# Substitutions in a minibinder directed at a DUF3788 family protein

The surface covered by the binder lay on the β-strands and adjoining loops of the target, a DUF3788 family protein, and mixed aromatic side chains with charged ones. All structures and binding effects described here were computed rather than measured, and may be mistaken.

Target sequence: MKSEDPTKLITGLINFIRFAYSPEEKTKESKEGEKTIFFRKGGKSLCYIETKNGVYTVTVVIGASLNEKVQQADISLKAKDIFKKAKQFHDGKWLFFEIKTNRDIDDVKSLLAIKRPLRKK

Starting minibinder, 94 residues: MEKLLAKKTIKFDDTEVELEIYRHTENGKITYIAKVYADGKLLSAGELESAEEIEEFVRNVILRYIGEDIDIKVEEESGSLGDKIKIEIKKIEN

Structure prediction before any mutation:
């Protein structure tokens, strides 16, 4: 049985990020109930997660030096299309993922691993 | 061709953030270039096509690099062309 509940999906992602990276976290909430959680490690952004009207969006910024790794990554065609169409800003491509399925979570995890590889112990 | 339309500064603790908005014209198409600096260092810049895109870009840069959220409103004055831009920025208290 697959769970496609966005709230459950994002909670699982948050738990993964906490366990895998032990990141610094900061949460901001607007008066209108919009909530953003920032994950940083070593002074650099890993990603941030925004909640607006029950919609969860994860933002990952991929610096140009990582473009080839993303192009070769085992991520969904949807994620590759997002990467291809993303505007190239000075600091990289800003990838916005609306979280709807387990595959979206897997894609985000893969991109995080490209940005900050997990160490073996 | 780039023409400076607006410049705004906002401070977060010890960090001075500066926003610059330029009009960019190429092949008869008019767009905006937004640049965001912290203490004189360029954090990010991009080509944008509307006031709403500028708002989203600046908000995301400040979220990403400063870790703060803002209320930003960008308005194009009179007509469709961005010869005049009005920018209001406020920190969000939470």
């Amino acid at each position: 049985m697959k769970s496609e509940d966005p709230t459950k999906l994002i909670t699982g992602l948050i738990n993964f990020i906490r366990f895998a990276y032990s990141p610094e976290e900061k949460t901001k909430e607007s008066k209108e109930g919009e909530k953003t959680i920032f994950f940083r490690k070593g002074g650099k952004s890993l990603c941030y997660i925004e909640t607006k009207n029950g919609v969860y969006t994860v933002t990952v910024v991929i610096g140009a030096s990582l473009n080839e790794k993303v192009q070769q990554a085992d991520i969904s065609l949807k994620a590759k299309d997002i990467f291809k169409k993303a505007k190239q800003f000075h600091d990289g491509k800003w990838l916005f993922f609306e979280i709807k399925t387990n595959r979206d979570i897997d894609d985000v995890k893969s991109l995080l691993a490209i940005k900050r590889p997990l160490r073996k112990k | 061709m780039e023409k400076l339309l607006a410049k705004k500064t906002i401070k977060f603790d010890d960090t001075e953030v500066e926003l610059e908005i330029y009009r960019h014209t190429e092949n008869g198409k008019i767009t905006y270039i937004a640049k965001v600096y912290a203490d004189g260092k360029l954090l990010s810049a991009g080509e944008l096509e509307s006031a709403e895109e500028i708002e989203e870009f600046v908000r995301n840069v400040i979220l990403r690099y400063i870790g703060e959220d803002i209320d930003i409103k960008v308005e194009e004055e009179s007509g469709s062309l961005g010869d005049k831009i009005k920018i209001e920025i406020k920190k969000i208290e939470n």

The starting design had no reliably modelled binding position. Each variant was compared with the parent sequence, meaning the best design up to that point. All substitutions were in the binder, and were carried forward only where stated.

(1) The first variant combined p.Leu63Gln in helix 1 with p.Asn94Ala at the C terminus. Neither original residue had assignable contacts. Predicted binding was worse than for the parent sequence. The variant also lacked a dependable position on the target, so contacts offered no explanation.

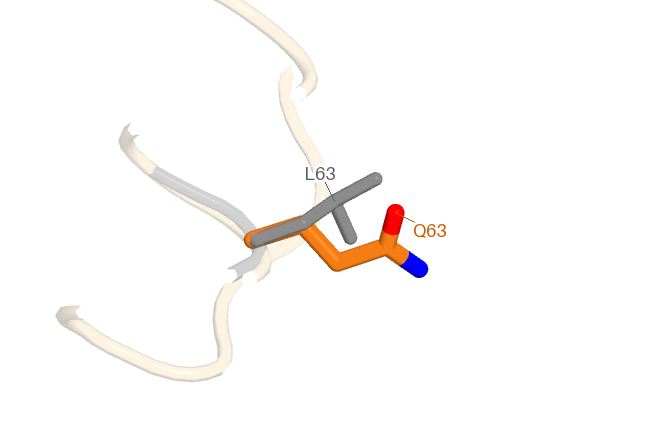
Close-up of p.Leu63Gln, with the old binder laid onto the new pose, the old side chain gray and the new one orange; target residues, otherwise blue, were too distant to be drawn. These views use one predicted model apiece and draw its polar contacts as dashes; the text follows the consensus of the predictions, so the two can differ.

(2) The substitutions p.Leu42Asn and p.Glu47Gln placed amides at two strand 4 positions with no established partners. For binding to the target, the pair was predicted to be detrimental. The complex remained ill defined, and the two effects could not be separated.

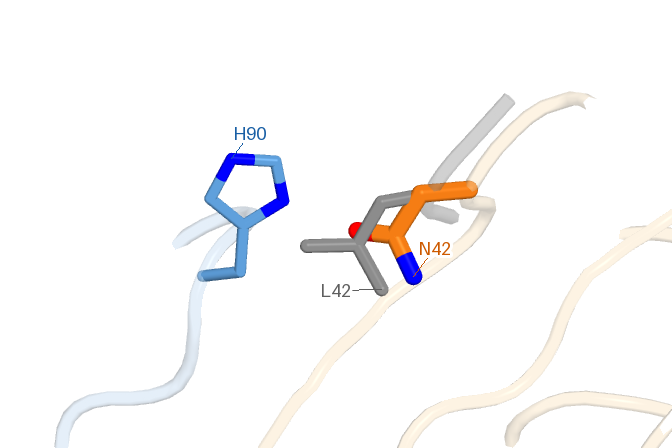
The p.Leu42Asn substitution beside target His90.

(3) Next, p.Gly46Ile added a side chain to strand 4, while p.Val61Ala shortened one in helix 1. The contacts of both original residues were unknown. Against the parent sequence, this was predicted to be a poorer binder. No trustworthy interface emerged to show why.

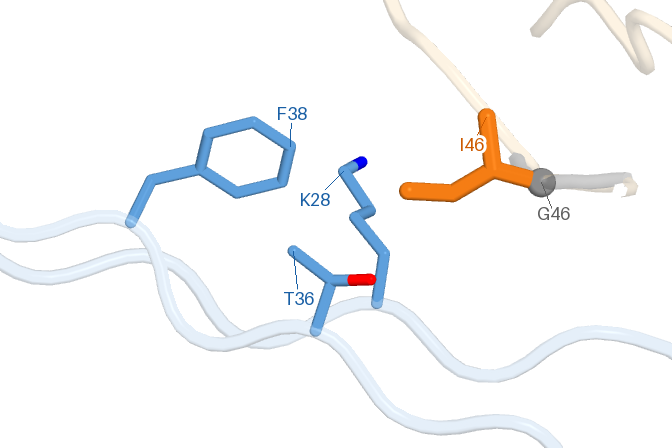
The p.Gly46Ile substitution with target Lys28, Thr36 and Phe38, the old binder superimposed on the new pose.

(4) In this variant, p.Glu47Met in strand 4 accompanied p.Val61Phe in helix 1, again at positions without defined contacts. Relative to the parent sequence, computed affinity was lowered. The added hydrophobic surface did not settle the binder on the target.

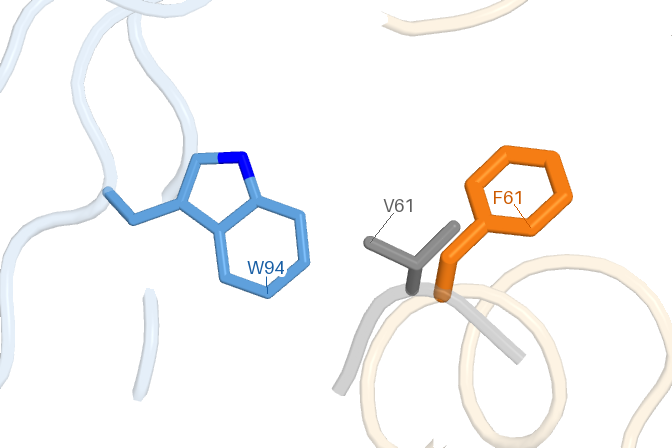
The p.Val61Phe substitution near target Trp94.

(5) The pair p.Ala45Val and p.Tyr65His altered strand 4 and helix 1, where the original partners were likewise undetermined. The modelled interaction lost strength against the parent sequence. Placement stayed uncertain, and neither substitution could be singled out.

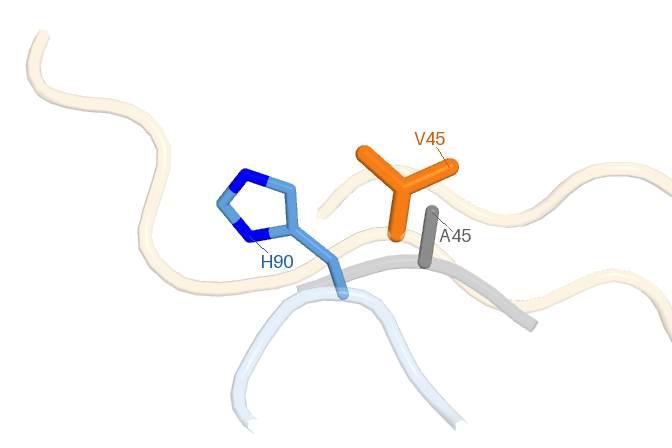
The p.Ala45Val substitution near target His90.

(6) On its own, p.Tyr65Ile exchanged the same helix tyrosine, still without assigned contacts, for an aliphatic residue. In its presence, predicted binding appeared diminished. No reliable complex resulted, although the decline suggested some value in the tyrosine ring or hydroxyl.

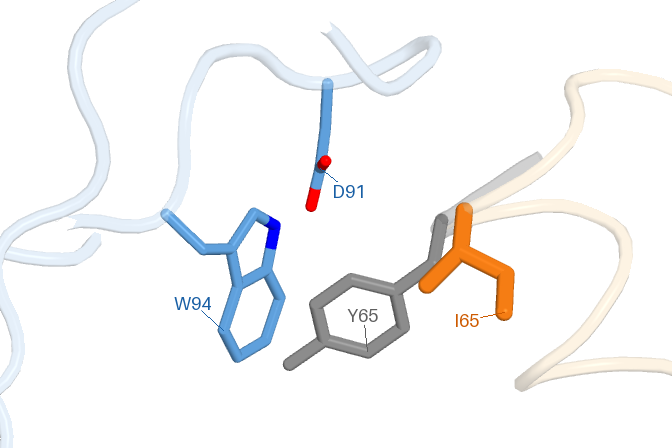
The p.Tyr65Ile substitution with target Asp91 and Trp94, the old binder superimposed on the new pose.

(7) The substitution p.Arg64Ile replaced a long, charged helix 1 residue that had no defined partner. Predicted binding was better, and the variant became the parent sequence. The binder now adopted a credible position, with Ile64 against target Tyr48, Val61 and Trp94. A compact hydrocarbon side chain probably suited this largely nonpolar patch better than a flexible cation.

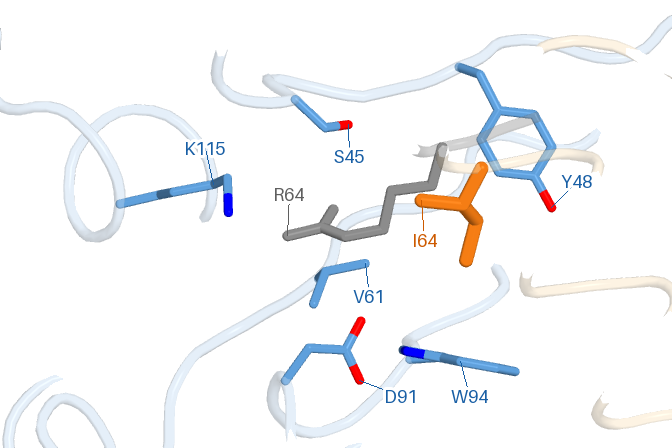
The p.Arg64Ile substitution among target Ser45, Tyr48, Val61, Asp91, Trp94 and Lys115.

(8) With p.Phe57Val, helix 1 gave up a ring that had rested against target Phe89 and Trp94. The change was predicted to be detrimental to binding. The binder's position became uncertain again, perhaps because valine was too short to reach both aromatic partners.

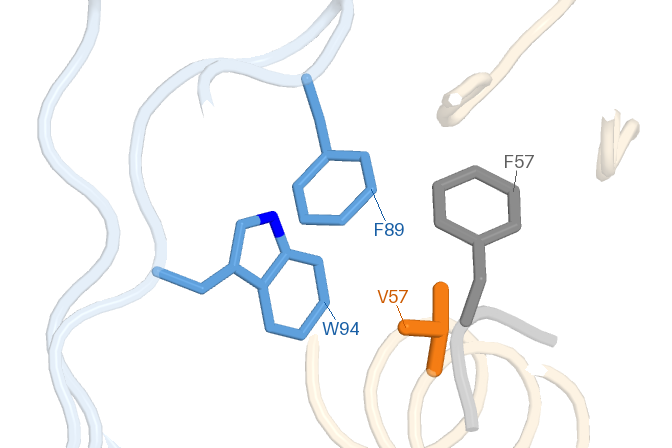
The p.Phe57Val substitution with target Phe89 and Trp94.

(9) The substitution p.Leu63Phe enlarged a helix 1 residue that had only grazed target Phe38 and Tyr48. It was predicted to make a far better binder and was carried forward. Phe63 lay against target Lys28, Thr36, Phe38, Tyr48 and Glu50, so its broad ring probably covered strand surface that leucine had left open. Elsewhere, the binder's Ile64 backbone gained a hydrogen bond to target Arg40, and binder Asp69 formed a salt bridge with target Lys28. Binder Leu48 lost its contact with target Phe89.

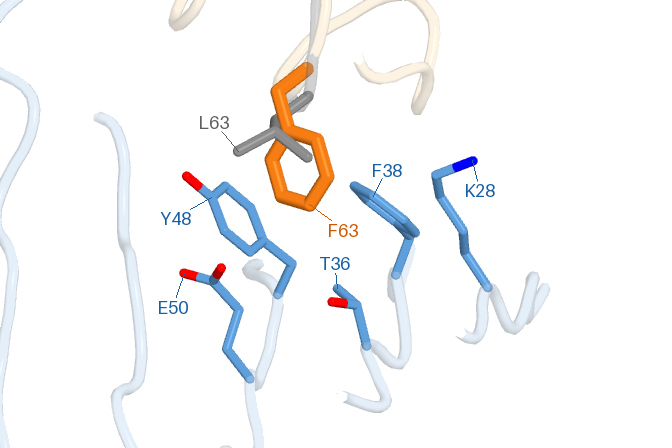
The p.Leu63Phe substitution among target Lys28, Thr36, Phe38, Tyr48 and Glu50.

(10) In p.Ile64Met, an unbranched side chain replaced the isoleucine that contacted target Tyr48, Val61 and Trp94 and bonded through its backbone to target Arg40. Computed affinity fell far below that of the parent sequence, and the binder could no longer be placed reliably. Because methionine is also nonpolar, the shape and rigidity of isoleucine seemed to matter beyond hydrophobicity alone.

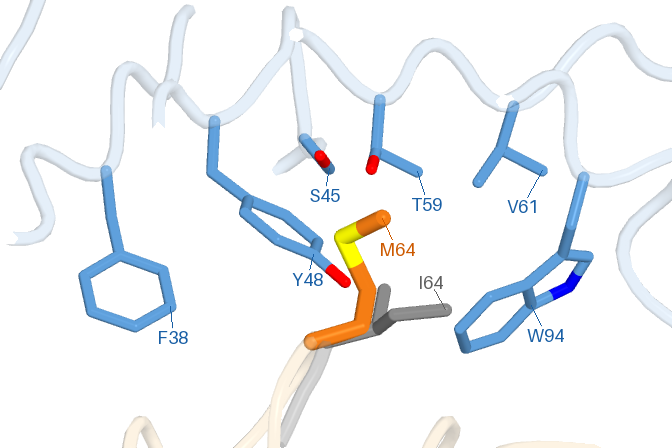
The p.Ile64Met substitution among target Phe38, Ser45, Tyr48, Thr59, Val61 and Trp94.

(11) This variant paired p.Phe57Trp with p.Glu93Tyr. Binder Phe57 had contacted target Phe89 and Trp94, whereas Glu93, in the binder's terminal loop, had scarcely reached target Lys31. The modelled interaction lost much of its strength, and no dependable arrangement remained. The larger indole may have crowded the aromatic contact, but its effect was not isolated.

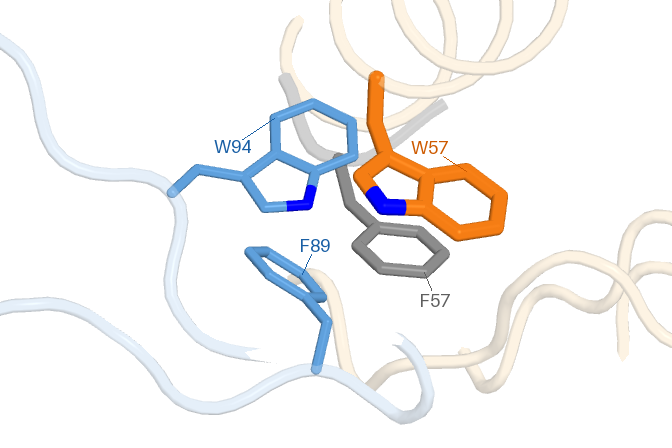
The p.Phe57Trp substitution with target Phe89 and Trp94.

(12) The substitution p.Ile64Lys introduced a charge where isoleucine had met target Tyr48, Val61 and Trp94. In its presence, predicted binding appeared greatly diminished. Lysine kept those neighbours and formed a salt bridge with target Asp91, but the binder shifted. Its Phe57 left target Trp94, its Ile66 backbone lost a hydrogen bond to target Lys26, and its Asp69 no longer packed against target Lys28. The new ion pair apparently could not offset the disturbed fit.

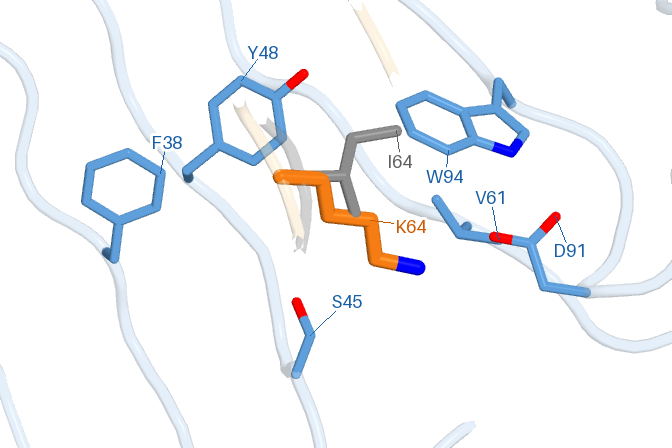
The p.Ile64Lys substitution among target Phe38, Ser45, Tyr48, Val61, Asp91 and Trp94.

(13) Two helix 1 substitutions, p.Phe57Gln and p.Asn60Leu, were made together. Both original residues had touched target Trp94, and the phenylalanine also met target Phe89. Predicted binding was far worse, with no well-defined complex. Although the effects were inseparable, every variant that replaced binder Phe57 had lost its placement, suggesting a preference for a ring of that size.

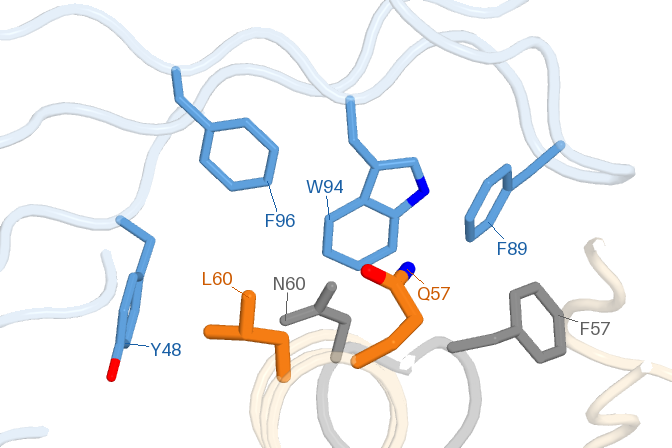
The p.Phe57Gln and p.Asn60Leu substitutions with target Tyr48, Phe89, Trp94 and Phe96.

(14) Here p.Arg23Gln in strand 2 was combined with p.Gly67Glu in the loop after helix 1. The arginine had made no consistent target contact, and the glycine had merely brushed target Lys26, Lys28 and Phe38. The pair was predicted to be beneficial, and both entered the parent sequence. Gln23 still had no regular partner. Glu67 lay against target Lys26, Phe38 and Arg40, with a backbone hydrogen bond to the lysine and a salt bridge to the arginine, while binder Glu68 gained a salt bridge to target Lys26. The backbone bonds from binder Ile64 and Ile66 to target Arg40 and Lys26, respectively, were lost, as was the packing of binder Phe63 against target Lys28. Charge complementarity plausibly explained the gain, though neither substitution was tested alone.

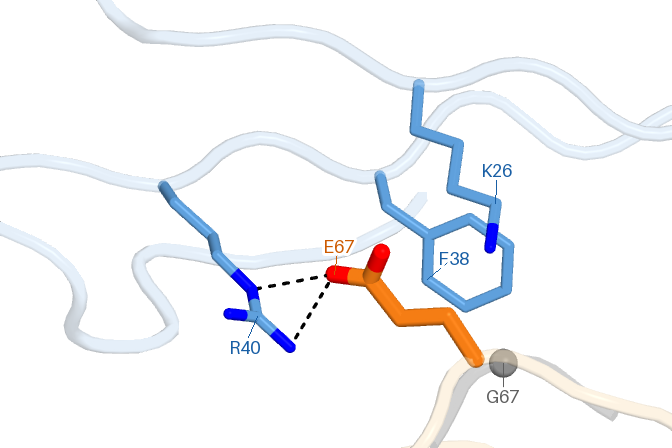
The p.Gly67Glu substitution with target Lys26, Phe38 and Arg40.

(15) The substitution p.Ser44Asn lengthened a strand 4 residue that touched and hydrogen-bonded to target Asp91. It was predicted to leave a much poorer binder. Asn44 retained those interactions and added hydrogen bonds to the target backbone at His90 and Asp91. Binder Ile64 regained its backbone bond to target Arg40, while binder Glu67 lost its own to target Lys26. These contacts did not readily explain so large a decline.

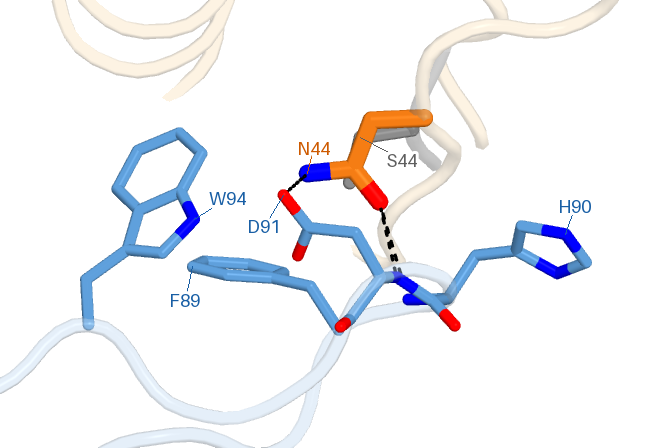
The p.Ser44Asn substitution with target Phe89, His90, Asp91 and Trp94.

(16) At the C terminus, p.Asn94Glu replaced a residue in marginal contact with target Lys28 and Glu29. Computed affinity was neither appreciably raised nor lowered, and the parent sequence was kept. Glu94 formed a salt bridge with target Lys28, which was probably worth little at an exposed, mobile chain end.

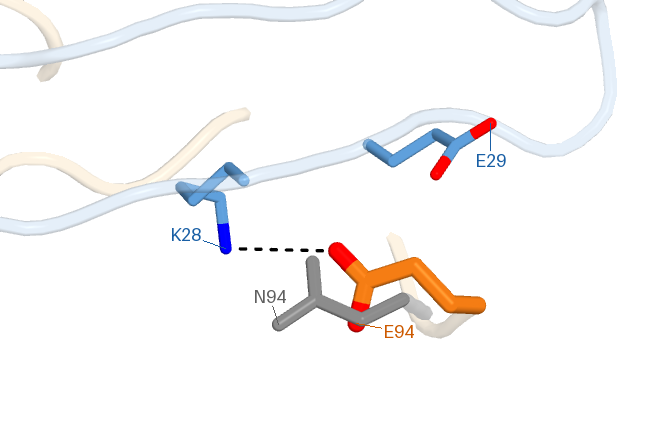
The p.Asn94Glu substitution near target Lys28 and Glu29.

(17) In helix 1, p.Asn60Gln extended by one methylene an amide side chain that rested on target Trp94. The modelled interaction kept roughly the strength of the parent sequence, which was retained. Gln60 contacted target Trp94 and Phe96 and hydrogen-bonded to target Tyr48. The cost of ordering a longer side chain may have cancelled these additions.

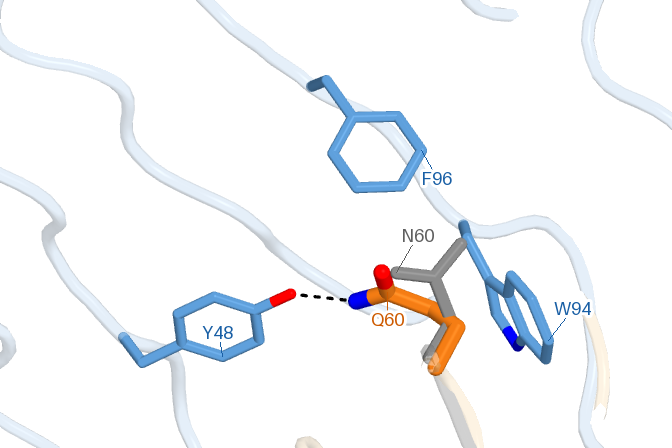
The p.Asn60Gln substitution with target Tyr48, Trp94 and Phe96.

(18) The substitution p.Leu42Val shortened a strand 4 side chain lying against target His90. Predicted binding appeared essentially unaffected, and the change was not adopted. Valine maintained the contact, suggesting that either aliphatic residue sufficed.

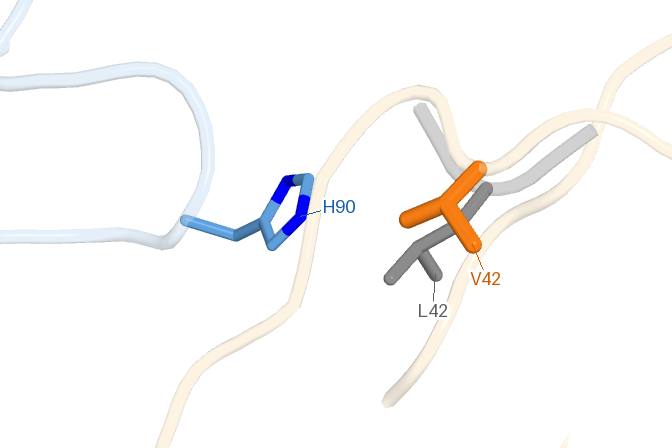
The p.Leu42Val substitution beside target His90.

The best design overall was variant 14, which carried p.Arg23Gln, p.Leu63Phe, p.Arg64Ile and p.Gly67Glu. It was predicted to bind far better than the starting design, through a confidently modelled interface.

Final sequence: MEKLLAKKTIKFDDTEVELEIYQHTENGKITYIAKVYADGKLLSAGELESAEEIEEFVRNVIFIYIEEDIDIKVEEESGSLGDKIKIEIKKIEN

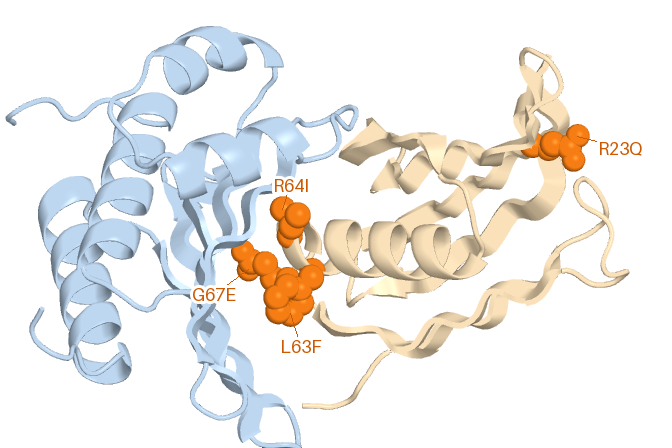
The whole final complex, with the target pale blue, the binder pale orange and side chains differing from the start shown as orange spheres.

Taken together, the predictions favored a binder helix presenting closely fitted nonpolar side chains to the target's aromatic surface. The preferred residues were phenylalanine at position 57, against target Phe89 and Trp94; phenylalanine at 63, across target Thr36, Phe38, Tyr48 and Glu50; and β-branched isoleucine at 64, against target Tyr48, Val61 and Trp94. Binder Asn60 and Val61 completed the packing around that tryptophan.

Polar contacts flanked this core in the favored model. On one side, acidic binder residues Glu67 and Glu68 met the basic patch of target Lys26, Lys28 and Arg40. On the other, the binder's small Ser44 and aromatic Tyr65 hydrogen-bonded to target Asp91, and its Ala45 backbone paired with that of target His90. Valine at binder position 42, glutamine at 60 and glutamate at 94 were tolerated without clear benefit.

The predictions disfavored flexible or positively charged side chains at binder position 64, replacement of Phe57, and asparagine at 44. Extra hydrogen bonds or salt bridges did not in themselves raise predicted affinity, and were best sought without disturbing the nonpolar core.